Q: The target is a DUF6916 family protein from Oceanicaulis, possibly one domain of it: MTTIEKLTADIFKPLVGETFDMEGRSLTLKTVSEGKAPTPSLPTPFTLEFSGPEDFHPMSAYALSHDAIGSHDLLIHRVGPSDEPLFQIIFG

The starting nanobody, numbered sequentially along its chain, is: QVQLVESGGGLVQVGGSLRLSCVVSGSVYGIVNMGWYRQAPGKRREMVADILESGTTYYAGSVKGRFTISRDNAKKTSYLQMNNVKPEDTGVYYCRLVSFGMYWGQGTQVTVSS

Backbone model:
């Protein structure tokens, strides 16, 4: 388990396709998408998109864990249709 | 501070149309996803439509083909166009904005009458 002070898109890109644990739920990382910083002095924002359980309806932050990143409390929200749900975590 | 204000709710006849608006006040930076949820009495709040920062849209199966979500980033506004409304569309409609935080409006009532 690696403790990482700052999570970046580059940390997650090699983990696409891998399964993460979110408080006992299995989430599979599907994509890492980078956006554009509002100003050059701010970090590049990015979004993680996961597939996961149909019955998960997050409303707050949850602990996301993986051997490569350790455990981090991250705000997650559900997007997409109820029978094939997608979940996103937004950074920056 | 980020605040969301819904408008456009009210009484609409079965088969009619209604347009909901959600205006974001305050400063929101970075990636912003917006959406609309609804809640009927005794039920959990359920997704109606999402529009992601990329422009990608998703709809609940029960509204697909009848409702359209859109956004105007210059006005910091999302819209839900509700066409061919049905009695089961009755409920309180909440807009949702997600970036670093998750924000909800106070809700606007939509009542479909026959």
């Amino acid at each position: 388990m690696t403790t990482i002070e700052k999570l970046t898109a580059d940390i997650f890109k090699p983990l696409v396709g891998e399964t993460f644990d979110m408080e006992g739920r299995s989430l599979t990382l599907k994509t890492v998408s980078e956006g554009k910083a509002p100003t050059p002095s701010l970090p590049t924002p990015f979004t993680l998109e996961f597939s996961g359980p149909e019955d998960f309806h997050p409303m707050s932050a949850y602990a996301l864990s993986h051997d490569a990143i350790g455990s981090h409390d991250l705000l997650i929200h559900r997007v997409g249709p109820s029978d094939e749900p997608l979940f996103q975590i937004i950074f920056g | 501070q980020v605040q969301l204000v819904e408008s456009g709710g009210g009484l609409v006849q079965v088969g009619g149309s209604l347009r909901l608006s959600c205006v974001v006040s305050g400063s929101v930076y970075g990636i912003v996803n917006m959406g609309w949820y609804r809640q009927a009495p005794g039920k959990r709040r359920e997704m109606v439509a999402d529009i992601l920062e990329s422009g990608t849209t998703y709809y609940a199966g029960s509204v697909k083909g009848r409702f359209t979500i859109s956004r105007d980033n210059a006005k910091k506004t999302s819209y839900l166009q509700m066409n061919n409304v049905k009695p089961e569309d009755t409920g309180v409609y909440y807009c949702r904005l997600v970036s670093f935080g998750m924000y909800w409006g106070q809700g606007t009532q939509v009542t479909v009458s026959s």

Structures and outcomes alike come from a prediction model, with nothing measured in a lab.

What does G30→T + I31→S + Y58→H do to the nanobody?

A: It is predicted to bind more weakly. In CDR1, G30 grazes the target's G92, and I31 rests on its P45, F46 and I90. In CDR2, Y58 covers the target's V79, G80 and L86. Smaller, polar replacements at 31 and 58 may weaken both nonpolar patches, but the design has no reliable pose to show this.

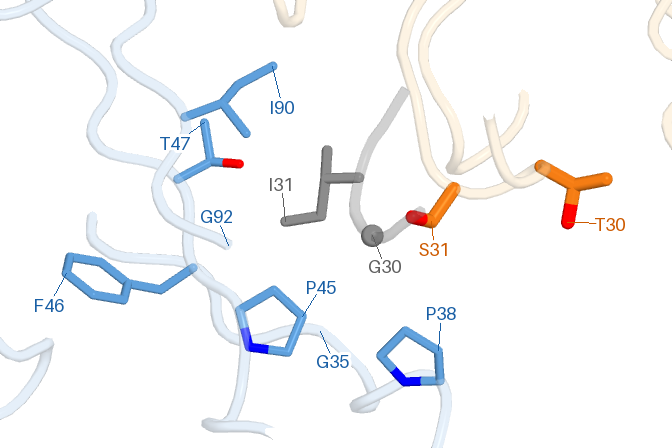
I31→S and G30→T are overlaid on the earlier pose near target P45, F46, I90 and G92, with old side chains gray, new ones orange and target residues blue. Each close-up shows one of several predicted models, with close polar atoms joined by dashes; only those that persist from model to model count as bonds in the text.

Q: What about Y29→R + Y58→F + G101→R?

A: This ranks lower than the starting design, which remains the incumbent. It removes the CDR1 ring lying against target P38, strips the hydroxyl from Y58, and adds a long cation in CDR3 beside target L75. The placement is uncertain, and no single substitution can be blamed.

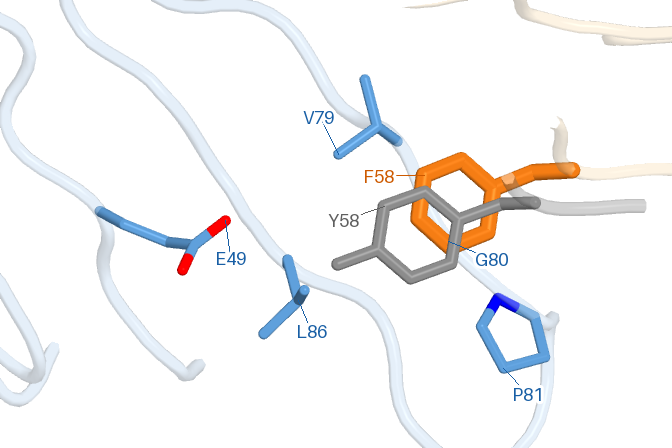
Y58→F is shown with target V79, G80, P81 and L86.

Q: And G101→F alone?

A: Predicted binding is reduced. G101 only brushes target L75, and although phenylalanine could suit a leucine neighbor, no dependable pose emerges. A rigid ring may fit this part of CDR3 poorly.

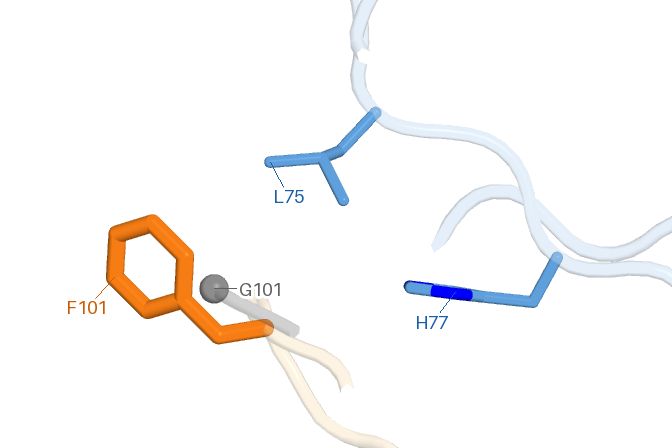
G101→F is shown with target L75 and H77.

Q: How does L52→F fare?

A: It ranks lower. L52 in CDR2 sits against target V79, a pairing of two branched, nonpolar side chains. Phenylalanine is also nonpolar, so its size or flat shape may be the trouble, though the model cannot place this design with confidence.

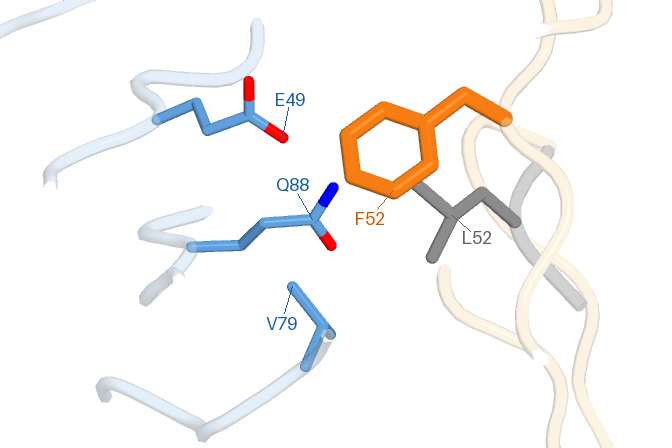
L52→F is shown with target E49, V79 and Q88.

Q: What happens with R96→E?

A: Weaker binding is predicted. R96 in CDR3 lies along target H77 and hydrogen-bonds to the backbone of R78. Glutamate is shorter and cannot donate a hydrogen bond, which plausibly explains the lack of a settled pose.

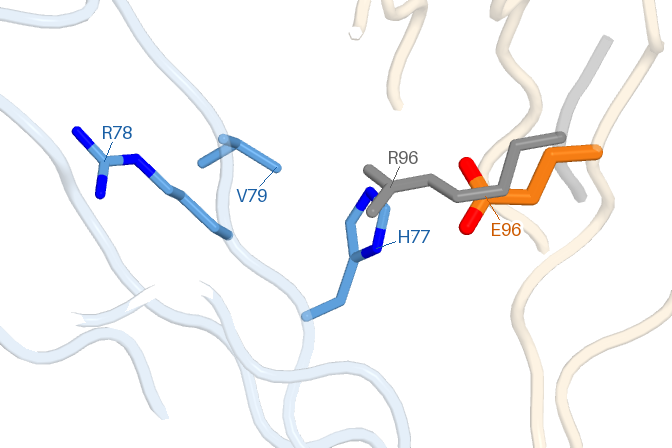
R96→E is shown with target H77, R78 and V79.

Q: And Y29→M + Y58→S + V98→H?

A: Predicted binding is reduced, and the incumbent stays. The design gives up the ring on target P38 and the ring on V79, G80 and L86, while a larger, polar side chain replaces the CDR3 valine against target H77. With no trustworthy pose, any of these could be responsible.

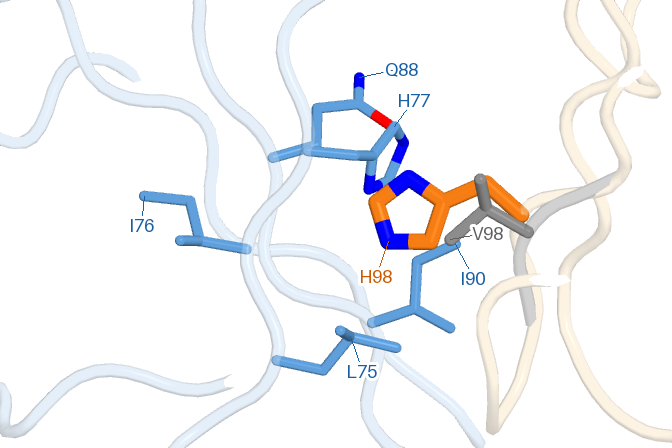
V98→H is overlaid on the earlier pose near target L75, H77 and I90.

Q: What comes of G30→R + V32→F + N33→S in CDR1?

A: The design ranks lower. N33 hydrogen-bonds to target H77 and Q88, and serine may be too short to reach both. Bulk also arrives at G30, which hardly meets the target, and V32, which has no steady contact. The pose is unresolved, as is each substitution's share.

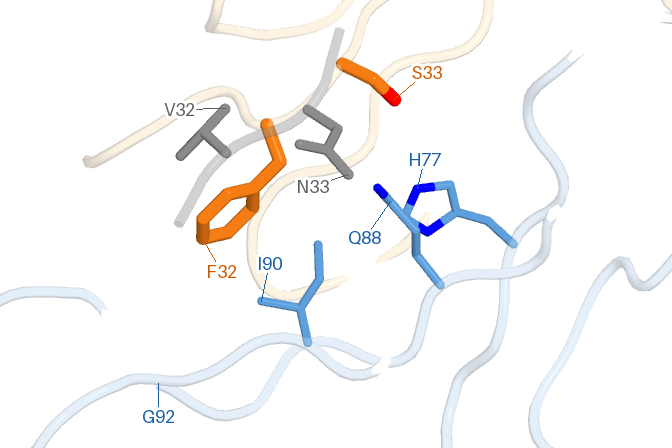
N33→S and V32→F are shown with target H77, Q88, I90 and G92.

Q: What about I31→L + Y59→L + G101→R?

A: It is predicted to bind more tightly and becomes the incumbent. L31 keeps target P45 and F46 but loses I90. Y59 in CDR2 grazes target P81, whereas L59 makes no steady contact, and R101 only brushes target L75, as glycine does. These contacts do not explain the gain, and no one substitution can take the credit.

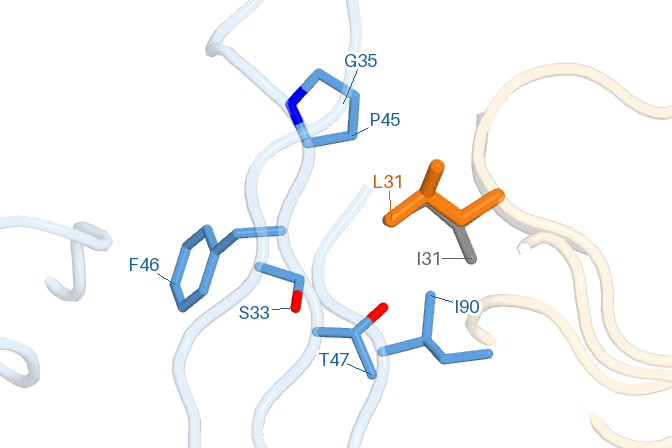
I31→L is shown with target P45, F46, T47 and I90.

Q: How does D50→S + Y58→R + S99→D compare with that?

A: It ranks far lower. In the incumbent, D50 in CDR2 rests on target V79, Y58 lies on G80 and P81, and S99 in CDR3 skims L75 and I90. New charges beside these nonpolar residues could be costly, as could shortening position 50, but there is no credible pose to check.

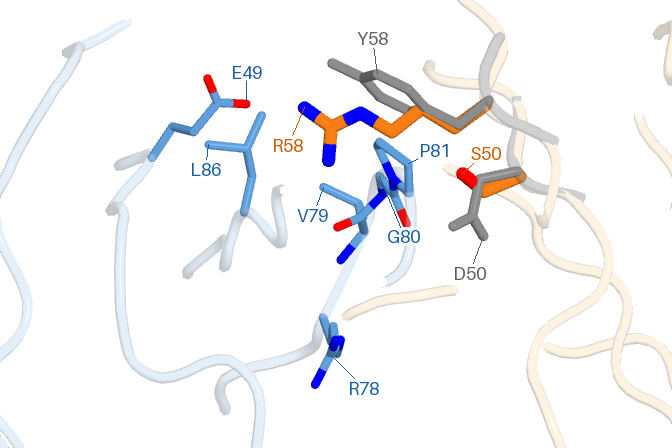
Y58→R and D50→S are overlaid on the earlier pose near target V79, G80, P81 and L86.

Q: And D50→R by itself?

A: Predicted binding is sharply reduced. Aspartate fits against target V79, while the much longer arginine leaves the model without a firm placement. It may crowd the target's loop, or be repelled by the neighboring target R78.

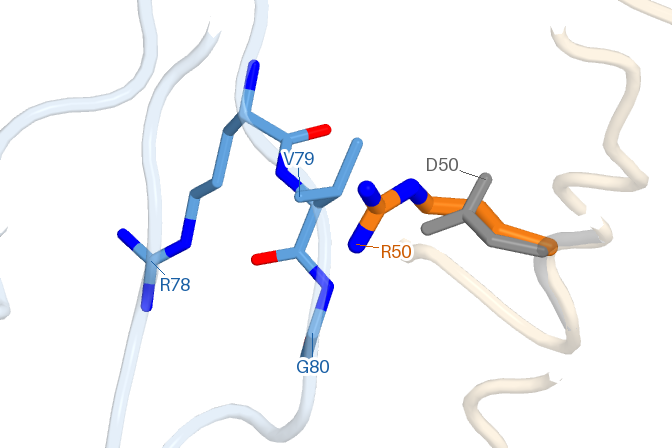
D50→R is overlaid on the earlier pose near target R78, V79 and G80.

Q: What does S99→N do?

A: Predicted binding is improved, and N99 is carried forward. Both serine and asparagine make only glancing contact with target L75 and I90, so the contacts offer no explanation. The amide might help CDR3 hold its shape.

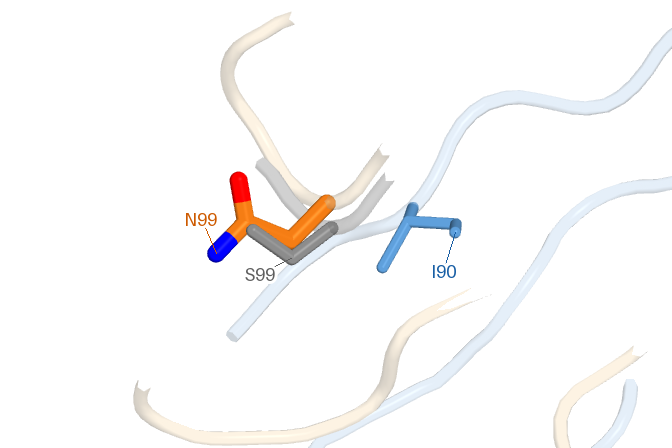
S99→N is shown with target I90.

Q: What about L31→A + N33→R + D50→A?

A: Much weaker binding is predicted. The incumbent's L31 covers target P45 and F46 and shares a backbone-to-backbone hydrogen bond with G92. Alanine trims that cover, arginine replaces the amide bonded to target H77 and Q88, and position 50 shrinks beside target V79. No clear pose results, and the effects cannot be separated.

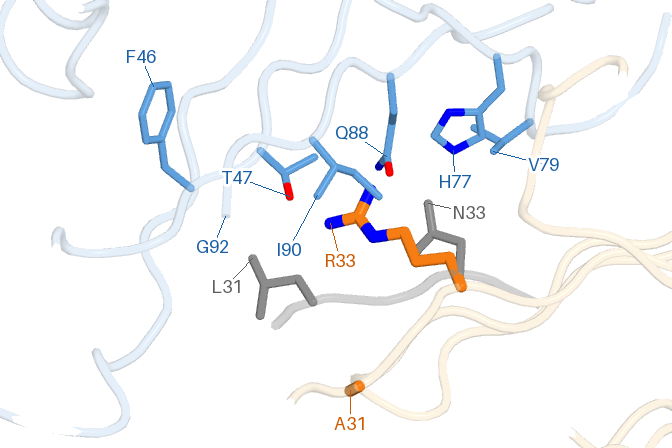
N33→R and L31→A are overlaid on the earlier pose near target F46, H77, Q88 and I90.

Q: And the reversion L31→I?

A: Predicted binding is essentially unchanged, so the incumbent keeps L31. Isoleucine retains target P45, F46 and the backbone bond with G92, and regains I90 to no evident benefit. Either branched side chain seems to serve, suggesting that the earlier gain owes more to Y59→L, G101→R or both.

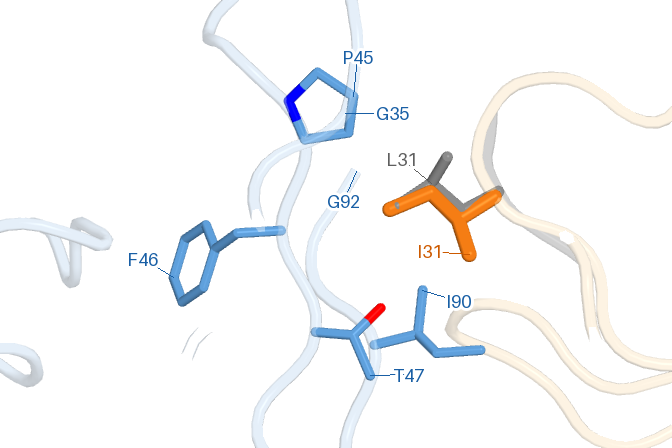
L31→I is shown with target P45, F46, I90 and G92.

Q: How does N33→L fare?

A: It ranks far lower. Leucine is close to asparagine in size, but its side chain cannot hydrogen-bond to target H77 or Q88. The model finds no convincing pose, which suggests that these polar partners need a polar match.

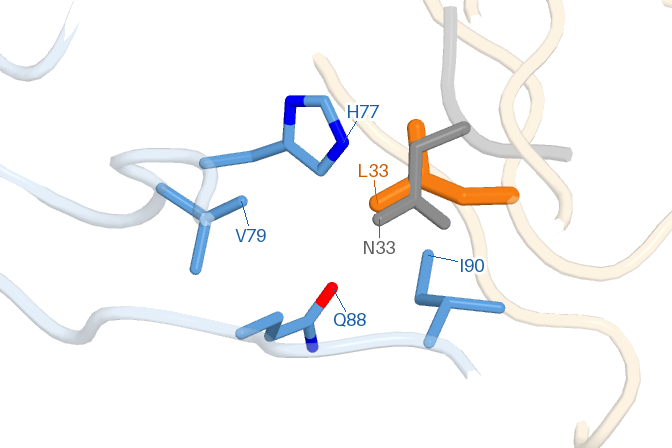
N33→L is shown with target H77, V79, Q88 and I90.

Q: What happens with D50→N?

A: The design is predicted to bind more tightly and takes over as the incumbent. Where aspartate simply rests on target V79, asparagine hydrogen-bonds to the backbone of R78 and V79. The amide keeps the size, drops the charge and adds a donor, which probably suits this stretch of backbone. The binder's framework M47 also gains contact with target P81, and its Y58 with E84 and L86.

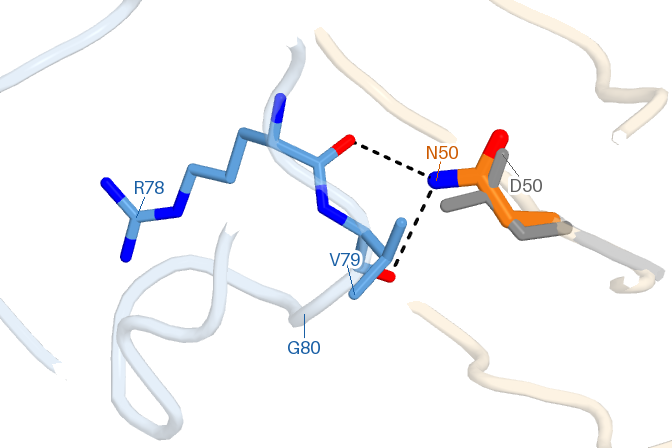
D50→N is shown with target R78, V79 and G80.

Q: And Y58→M + N99→F + M102→F?

A: Predicted binding is greatly reduced. Y58 now spans target V79, G80, P81, E84 and L86. In CDR3, N99 skims target L75 and I90, and M102 lies against M59 and L75. Losing one ring and adding two may spoil the fit, but the uncertain pose cannot show where.

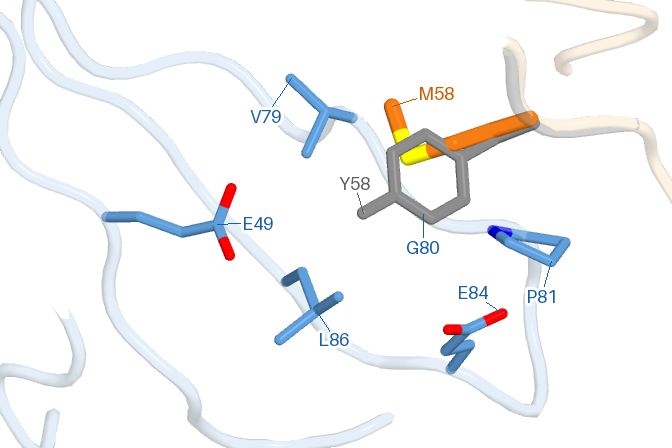
Y58→M is overlaid on the earlier pose near target V79, G80, P81, E84 and L86.

Q: What about Y58→M alone?

A: This also ranks far lower, with no reliable pose, so the two phenylalanines are not needed for a large drop. A thin, flexible methionine probably cannot reproduce tyrosine's broad contact with the target's loop from V79 to E84 and with strand residue L86.

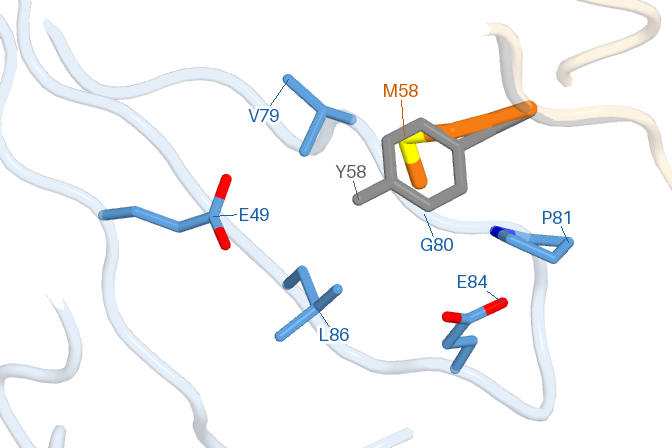
Y58→M on its own is overlaid on the earlier pose near target V79, G80, P81, E84 and L86.

Q: And R101→D?

A: It is predicted to bind much more weakly. R101 scarcely meets target L75, so contacts do not account for the drop, and the design has no settled pose. Negative charge may be unwelcome near this acidic target, or the shape of CDR3 may change.

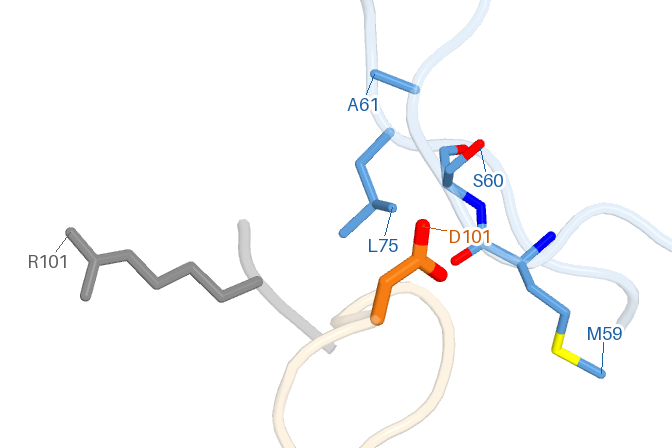
R101→D is overlaid on the earlier pose near target M59, S60, A61 and L75.

Q: Which design is best overall?

A: The one carrying I31→L + D50→N + Y59→L + S99→N + G101→R. It ranks far higher than the start, though its predicted interface is only moderately confident.

Its sequence is: QVQLVESGGGLVQVGGSLRLSCVVSGSVYGLVNMGWYRQAPGKRREMVANILESGTTYLAGSVKGRFTISRDNAKKTSYLQMNNVKPEDTGVYYCRLVNFRMYWGQGTQVTVSS

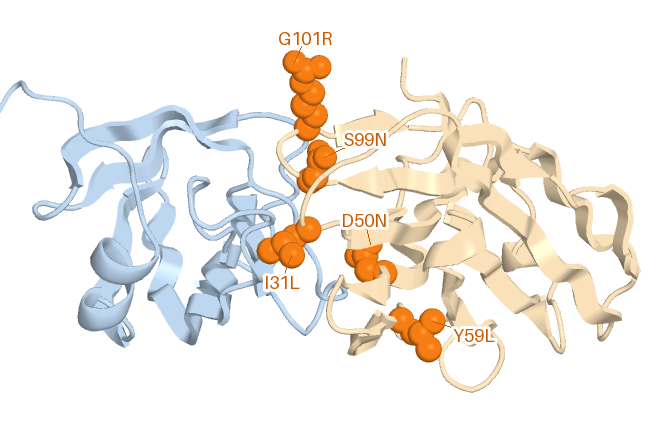
The whole final complex shows the target in pale blue, the binder in pale orange and the side chains that differ from the start as orange spheres.

Q: What does this target want from a binder?

A: The predictions favor hydrogen bonding around the target's H77 to V79: asparagine at binder position 33 for H77 and Q88, asparagine at 50 for the backbone of R78 and V79, and arginine at 96 for H77 and the R78 backbone.

Around that, they favor close packing: leucine or isoleucine at 31 on target P45 and F46, leucine at 52 on V79, and tyrosine at 58 across V79, G80, P81, E84 and L86. The binder's M47, V98, M102 and W104 complete the modelled interface, though none is tested alone. N99 helps despite little contact, and L59 and R101 are supported as part of a combination.

The predictions argue against leucine at 33, arginine at 50, methionine at 58, phenylalanine at 52 or 101, and an acidic side chain at 96 or 101.